Engineer: The target is a chalcone isomerase domain-containing protein from Pseudomonadota, with this sequence: MLEPAAVESAGRRPERGKKPLSATRRAVLLALAAAPFAALANSDPTASLQRWGSGEFRRFGFLVYEATLWATDDPQRPPLALKLTYKRSLAGQAIAEASVKEIRNLGRTDEASLQRWGAAMARLFPDVKAGDHIIGQYTPEAARFYFNGRLLGSIDEPAFAQAFFAIWLDPKTSAPELRAALLQRVG

The starting design is a 63-residue minibinder: MKLKEEVKKIAEKLLKEYEKYKDKDPEKGKILMKVYKYLYKNYENISDDDDFEQKMFTYILLA

Folding the sequences together gives this model.
């Protein structure tokens, strides 16, 4: 197995240490080889989180989706993830539009940001059918989105991530019964 | 499920929601009747069940 020999001395390697490192470098190389394969698998954004509550979103009496919250000991601060399991077919553009309307309704976001975020969501969000799920992963830096377990992409703006997850978690949400259900520790 | 059967189920549910809110929340009642009328204007132009459901529930979501 031939590798770039010139890279071997570049720096990561023989730092003193135990093992992680050097000459030495065989144990380190084996560990690194394993890590890339784990990184290539789609990671489960809920794997290190605790399950919190679940609730239903209804529009005019029609069940649209069920949501489940995954979080740490504080379910209102990142890191957290929200899994929406859709019960109806919806256009992805409509999901983006609905999200913009909800963010606007919270009253804390300027229209230029809403327009930019709406365009980003419309490019990212797929059409959904009953049984599909989208997971939104909220980190301090970004919102990442998964469709049926596959990474769709991210919007790497802290302000977007905060505004987007406020749709469900802000006290002024348009869906207070869903918020209450999500914030219940049940699992 | 056949399109006519699905339309009937959606229409019945919309009318039930309308009756529930028409006096308690008249603005919601107006929206519900608007959705009901959208259903009847558009179901004849929809070529399959998936297209119909997506258009209808997209409208319901955004109305």
């Amino acid at each position: 197995m031939l590798e770039p020999a010139a890279v071997e001395s570049a720096g990561r390697r023989p730092e003193r240490g135990k093992k992680p490192l050097s000459a030495t470098r065989r144990a380190v190389l084996l560990a690194l080889a394993a890590a890339p394969f784990a990184a290539l698998a789609n990671s489960d954004p809920t794997a290190s989180l605790q399950r919190w509550g679940s609730g239903e979103f209804r529009r005019f009496g029609f069940l649209v989706y069920e949501a489940t919250l995954w979080a740490t000991d504080d379910p209102q601060r990142p890191p957290l993830a929200l899994k929406l399991t859709y019960k109806r077919s919806l256009a992805g553009q409509a999901i983006a539009e609905a999200s913009v309307k909800e963010i606007r309704n919270l009253g804390r976001t300027d229209e230029a940001s809403l327009q930019r975020w709406g365009a980003a969501m419309a490019r990212l969000f797929p059409d959904v059918k009953a049984g599909d799920h989208i997971i939104g992963q909220y980190t301090p830096e970004a919102a990442r989105f998964y469709f049926n377990g596959r990474l769709l992409g991210s919007i790497d703006e802290p302000a977007f991530a905060q505004a987007f997850f406020a749709i469900w978690l802000d006290p002024k949400t348009s869906a207070p019964e869903l918020r209450a259900a999500l914030l219940q520790r049940v699992g | 499920m056949k399109l006519k059967e699905e339309v009937k189920k959606i229409a019945e549910k919309l009318l039930k929601e309308y009756e529930k809110y028409k006096d308690k929340d008249p603005e919601k009642g107006k929206i519900l009747m608007k959705v009901y009328k959208y259903l009847y204007k558009n179901y004849e132009n929809i070529s399959d069940d998936d297209d119909f459901e997506q258009k209808m529930f997209t409208y319901i979501l955004l109305a």

Where does it sit?

Analyst: The binder's first two helices gather around a target loop bearing Phe60 and Phe62. Its third helix runs past target Arg59, Arg88 to Ala91, and the helix from Ala94 to Lys101, with Asp127 and Lys129 nearby. All structures and binding outcomes here are computed, not measured.

Engineer: Binder Phe57, in the third helix, rests against target Phe62 and Arg88. Does changing phenylalanine 57 to glutamate outperform the starting design?

Analyst: No, it is predicted to underperform badly. Glu57 forms a salt bridge with Arg88 but loses Phe62, and the binder shifts. A charge pair apparently cannot replace aromatic packing here.

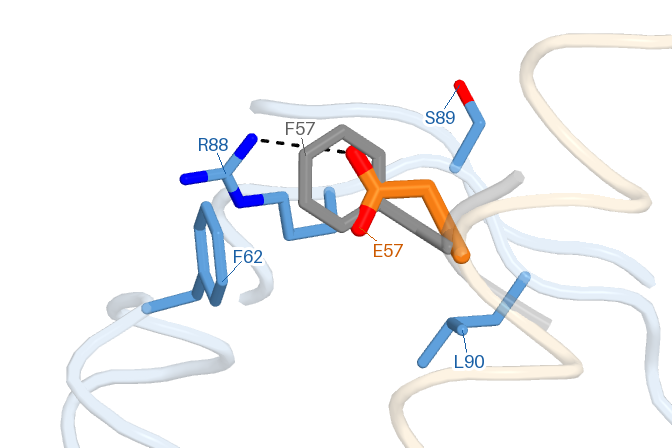
Phenylalanine 57 to glutamate near target Phe62 and Arg88, with the old side chain gray, the new one orange and target residues blue. The close-ups each come from a single predicted structure, whose polar contacts are dashed; the text follows the consensus of the predictions, so the two can differ.

Engineer: Binder Gln54 lies along target Ser89, Leu90 and Ala91 and hydrogen-bonds to Asp127. Could glutamine 54 to serine weaken the interaction?

Analyst: Yes, the prediction is weaker binding. In a shifted pose, Ser54 keeps Ser89 and bonds to the Ala91 backbone, but seems too short for Leu90 and Asp127.

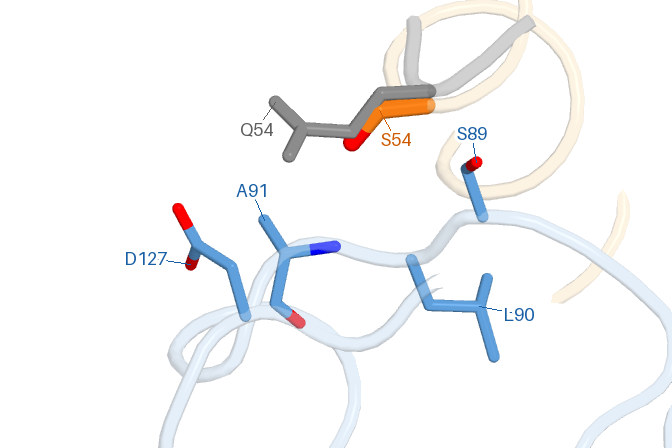
Glutamine 54 to serine, with target Ser89, Leu90, Ala91 and Asp127.

Engineer: Its neighbor Glu53 leans on target Ser89. Gain, loss or no change from glutamate 53 to aspartate?

Analyst: A predicted loss. Asp53 only grazes Ser89, and the binder moves. The charge is the same, so reach probably matters.

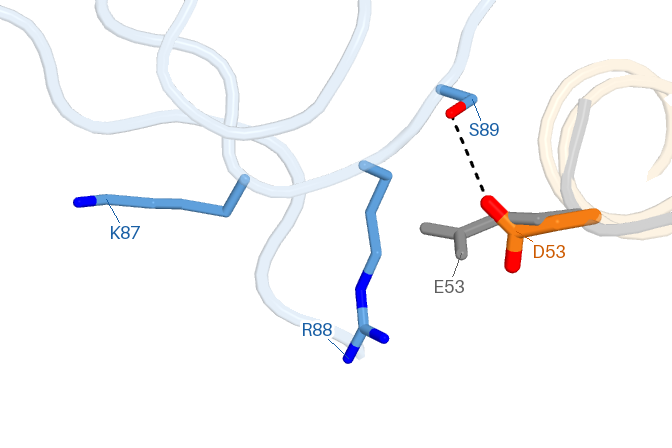
Glutamate 53 to aspartate beside target Lys87, Arg88 and Ser89.

Engineer: How would glutamate 53 to valine, at that same Ser89 contact, change the interaction?

Analyst: It is expected to weaken it. Again the pose shifts and Ser89 is almost out of reach. Both replacements, charged or nonpolar, appear too short.

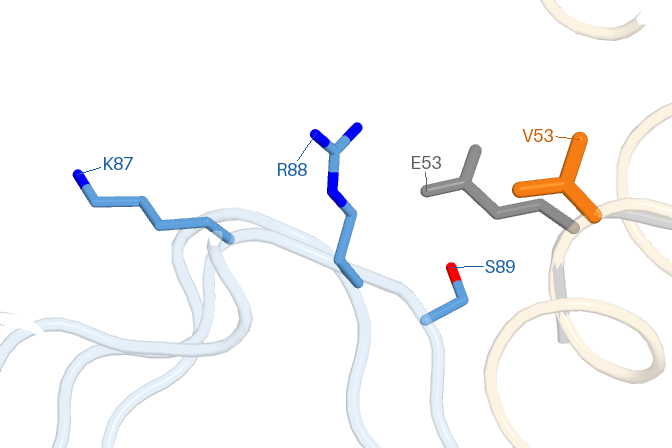
Glutamate 53 to valine beside target Lys87, Arg88 and Ser89.

Engineer: Back to binder Phe57, against target Phe62 and Arg88. How is binding affected by phenylalanine 57 to tryptophan?

Analyst: Positively, in the prediction, and this design becomes the running best. Trp57 keeps both partners, while a shift brings binder Leu14 onto target Phe60. The broader ring may suit the flat faces of phenylalanine and arginine.

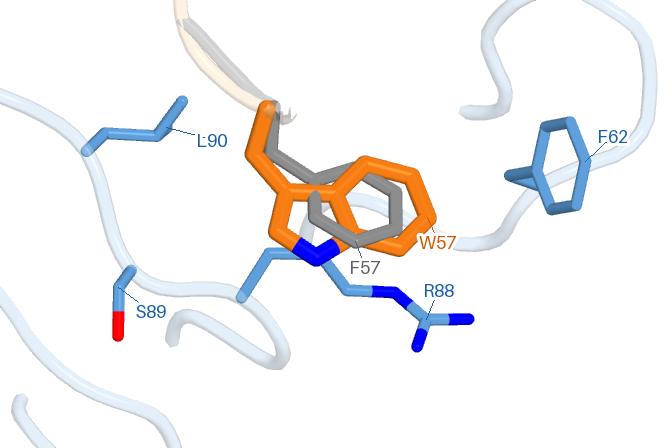
Phenylalanine 57 to tryptophan, with target Phe62, Arg88, Ser89 and Leu90.

Engineer: Binder Lys28, in the second helix, now just brushes target Phe60. True or false: lysine 28 to glutamate changes binding very little.

Analyst: False; predicted binding improves, so Glu28 joins Trp57 in the running best. It packs against Phe60 and forms a salt bridge with target Arg59. Reversing the charge plausibly turns repulsion into attraction.

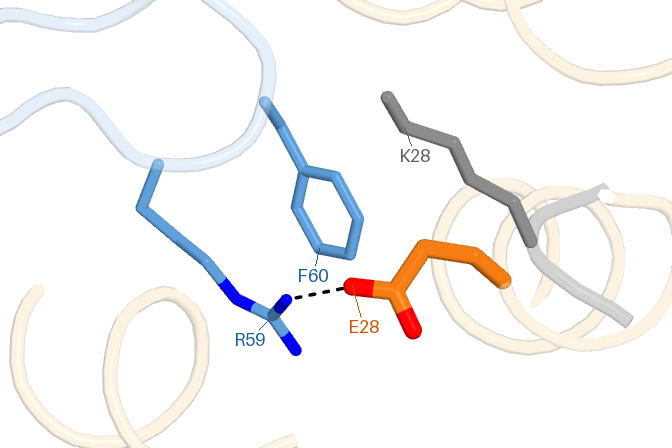
Lysine 28 to glutamate, with target Arg59 and Phe60.

Engineer: Binder Glu17, in the first helix, also touches target Phe60. Does the glutamate 17 to methionine design outperform the running best?

Analyst: No, it is modelled to underperform. Met17 still meets Phe60, but the bridge from binder Glu28 to target Arg59 disappears, which may outweigh new backbone hydrogen bonds elsewhere.

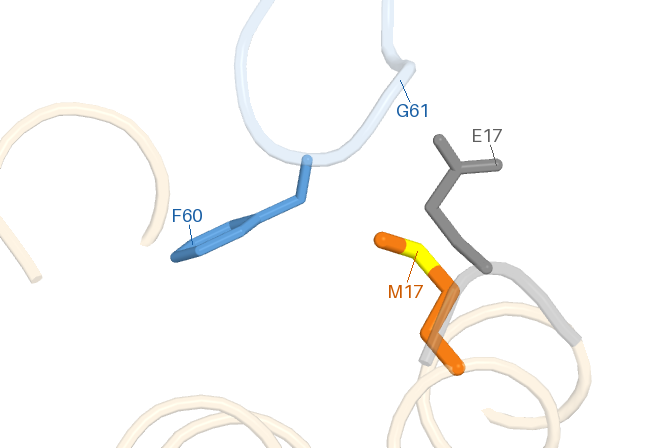
Glutamate 17 to methionine near target Phe60 and Gly61.

Engineer: Near the binder's end, Leu62 contacts target Ala94, Glu97 and Ala98, and its backbone bonds to Lys101. Could leucine 62 to lysine weaken the interaction?

Analyst: Unlikely; predicted binding stays similar, and the leucine remains. Lys62 keeps Ala94 and forms a salt bridge with Glu97, perhaps offsetting the loss of Ala98 and Lys101.

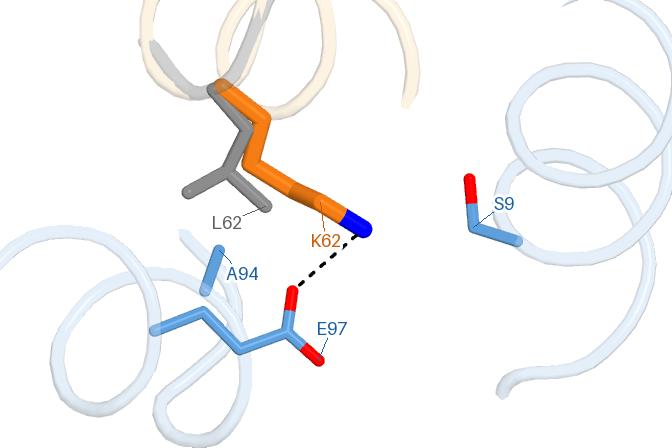
Leucine 62 to lysine near target Ala94 and Glu97, with the old binder laid onto the new pose.

Engineer: Binder Asp50, in the third helix, has only faint contact with target Lys129 in the running best. Gain, loss or no change from aspartate 50 to glutamate?

Analyst: No real change is predicted, so Asp50 stays. The longer Glu50 makes a salt bridge with Lys129, but such pairs may add little where water competes for them.

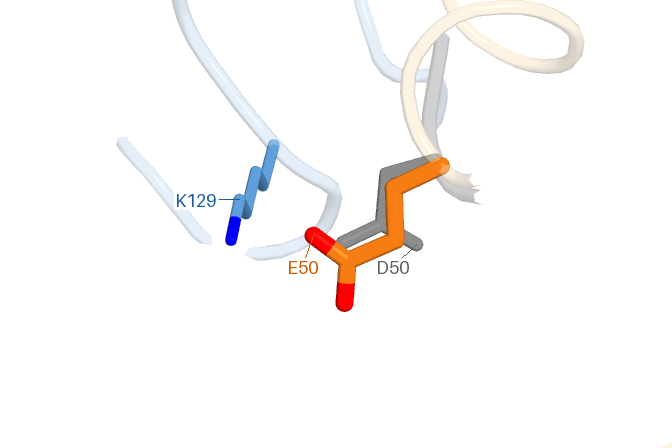
Aspartate 50 to glutamate beside target Lys129.

Engineer: Binder Glu28 pairs with target Arg59 and touches Phe60. How would glutamate 28 to phenylalanine change the interaction?

Analyst: It should weaken it, by the prediction. Phe28 packs against Phe60 but cannot make the salt bridge, suggesting that the negative charge is what counts here.

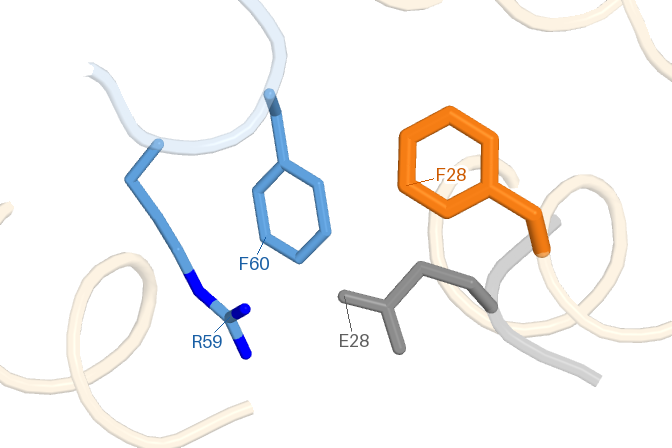
Glutamate 28 to phenylalanine, with target Arg59 and Phe60.

Engineer: Further along the second helix, binder Val35 skims target Phe60. How is binding affected by valine 35 to tyrosine?

Analyst: Very negatively, as modelled. Tyr35 finds no lasting target contact, and binder Leu14 loses Phe60. The bulky ring may disturb how the helices fit around that residue, though the contacts don't fully explain so large a drop.

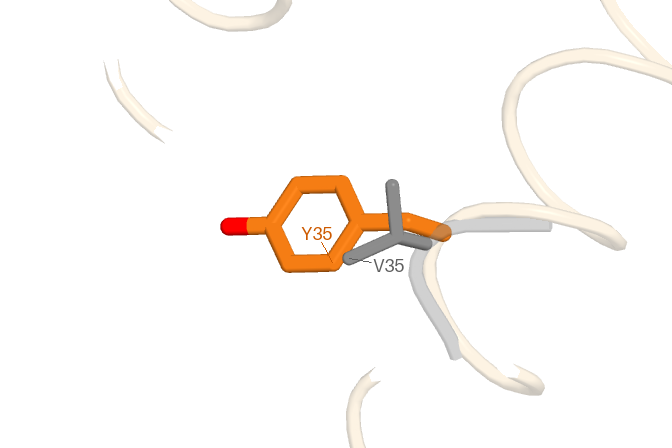
Valine 35 to tyrosine, with the old binder laid onto the new pose and no target residue close enough to draw.

Engineer: Binder Leu14, Tyr21 and Leu32 all contact target Phe60, and Leu14 also meets Phe62. True or false: combining leucine 14 to lysine, tyrosine 21 to histidine and leucine 32 to valine changes binding very little.

Analyst: False; predicted binding deteriorates. Lys14 and His21 lose steady contact, Val32 hardly reaches Phe60, and the shifted pose lacks the bridge from Glu28 to Arg59. Thinner nonpolar cover for Phe60 is a likely cause, but no single substitution can be blamed.

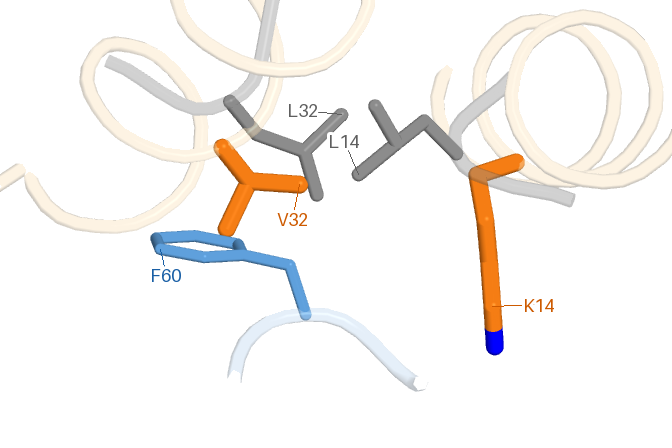
Leucine 14 to lysine and leucine 32 to valine near target Phe60, with the old binder laid onto the new pose.

Engineer: Binder Ile60, late in the third helix, rests on target Arg59 and bonds to it through its backbone. Does isoleucine 60 to phenylalanine outperform the running best?

Analyst: No, it is computed to underperform. The backbone bond survives, but the ring trades packing on Arg59 for target Phe60 and Phe62. It may be too bulky for this spot.

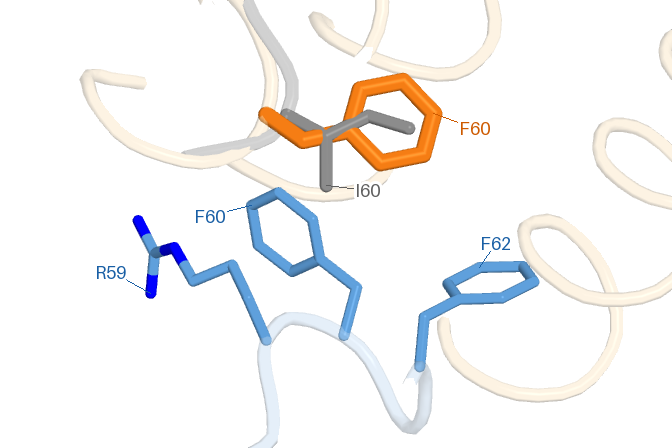
Isoleucine 60 to phenylalanine, with target Arg59, Phe60 and Phe62.

Engineer: Binder Glu17 still lies against target Phe60. Could glutamate 17 to tyrosine weaken the interaction?

Analyst: Unlikely; binding is expected to stay similar, and Glu17 is retained. Tyr17 covers Phe60 and Gly61, while binder Ile31 loses Phe60, so the changes may cancel.

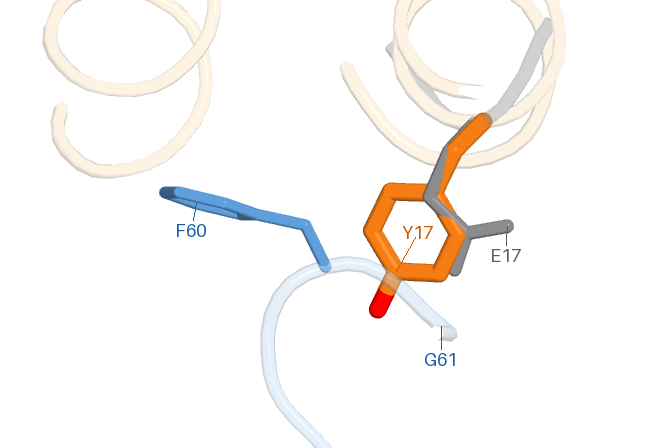
Glutamate 17 to tyrosine near target Phe60 and Gly61.

Engineer: Binder Lys13 touches target Phe62, Glu28 meets Arg59 and Phe60, and the Ala63 backbone bonds to Arg59. Gain, loss or no change from lysine 13 to valine, glutamate 28 to lysine and alanine 63 to threonine together?

Analyst: A computed loss. Val13 and Thr63 preserve the old contacts, while Lys28 has no stable partner. Losing the salt bridge fits the earlier results at 28, although the other substitutions could contribute.

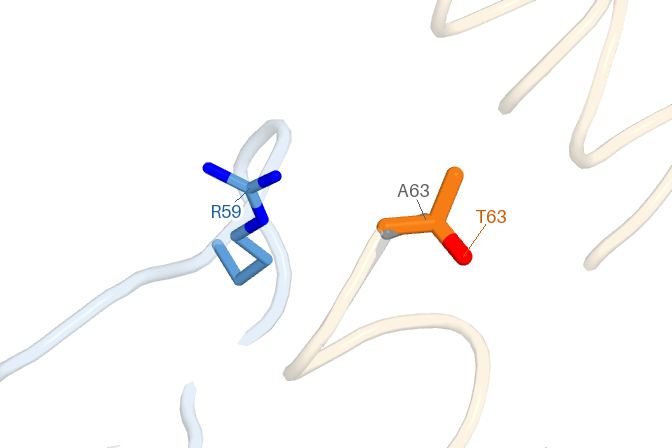
Alanine 63 to threonine beside target Arg59.

Engineer: Binder Gln54 contacts target Ser89 to Ala91 and Asp127, Trp57 meets Phe62 and Arg88, and Ile60 sits on Arg59. How would glutamine 54 to lysine, tryptophan 57 to phenylalanine and isoleucine 60 to valine together change the interaction?

Analyst: They are predicted to strengthen it, and all are kept. Lys54 lies along Ser89 and Leu90 and forms a salt bridge with Asp127. Phe57 adds Leu90 to its partners, and Val60 adds Phe62. The binder shifts, bringing its Glu6 and Val7 onto Phe62 and pairing Glu6 with Arg88. The new charge pairs and smaller side chains may seat it better, but their shares can't be separated.

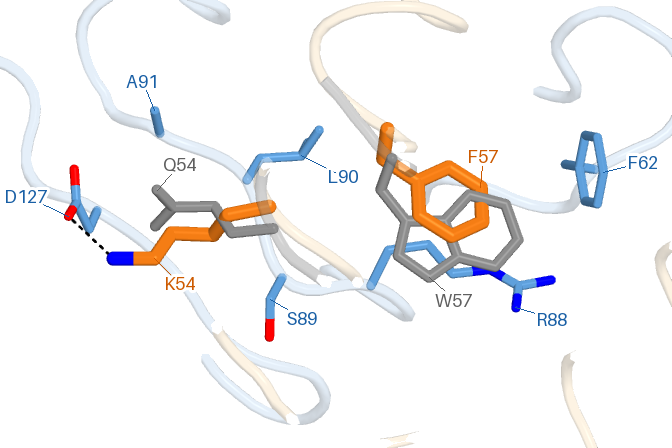
Glutamine 54 to lysine and tryptophan 57 to phenylalanine, with target Phe62, Arg88, Leu90 and Asp127.

Engineer: Which design is best overall?

Analyst: That last one, with a confidently modelled interface and far better predicted binding than the start. It carries Glu28, Lys54 and Val60, with position 57 back to phenylalanine: MKLKEEVKKIAEKLLKEYEKYKDKDPEEGKILMKVYKYLYKNYENISDDDDFEKKMFTYVLLA

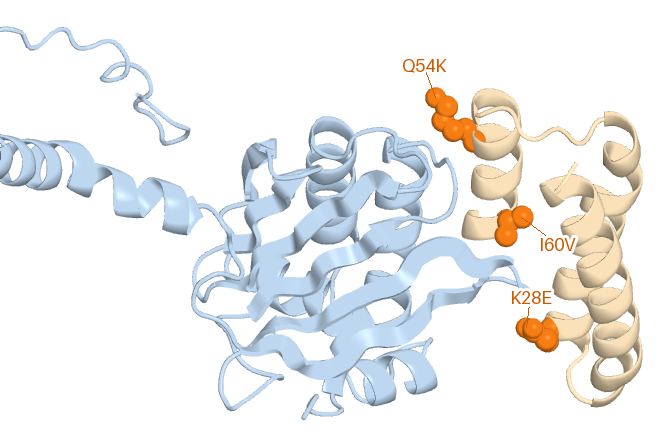
The final complex, with the target pale blue, the binder pale orange and side chains that differ from the start as orange spheres.

Engineer: So what does this target want from a binder?

Analyst: The predictions favor nonpolar cover for its two loop phenylalanines: binder Leu14, Ile31, Leu32 and Val35 around Phe60, and Val7, Ile10, Leu39, Met56, Phe57 and Val60 around Phe62. Binder Leu61 and Leu62 rest on the target helix, though lysine is tolerated at 62.

They also favor an aromatic ring at binder position 57, glutamate's reach at 53, and a long side chain at 54 that can bond to target Asp127. Glutamate is preferred at 28, although its bridge to Arg59 is absent from the final pose.

They disfavor glutamate at 57, short side chains at 53 and 54, methionine at 17, and bulky rings at 28, 35 and 60. Added salt bridges at 50 and 62 bring no predicted gain.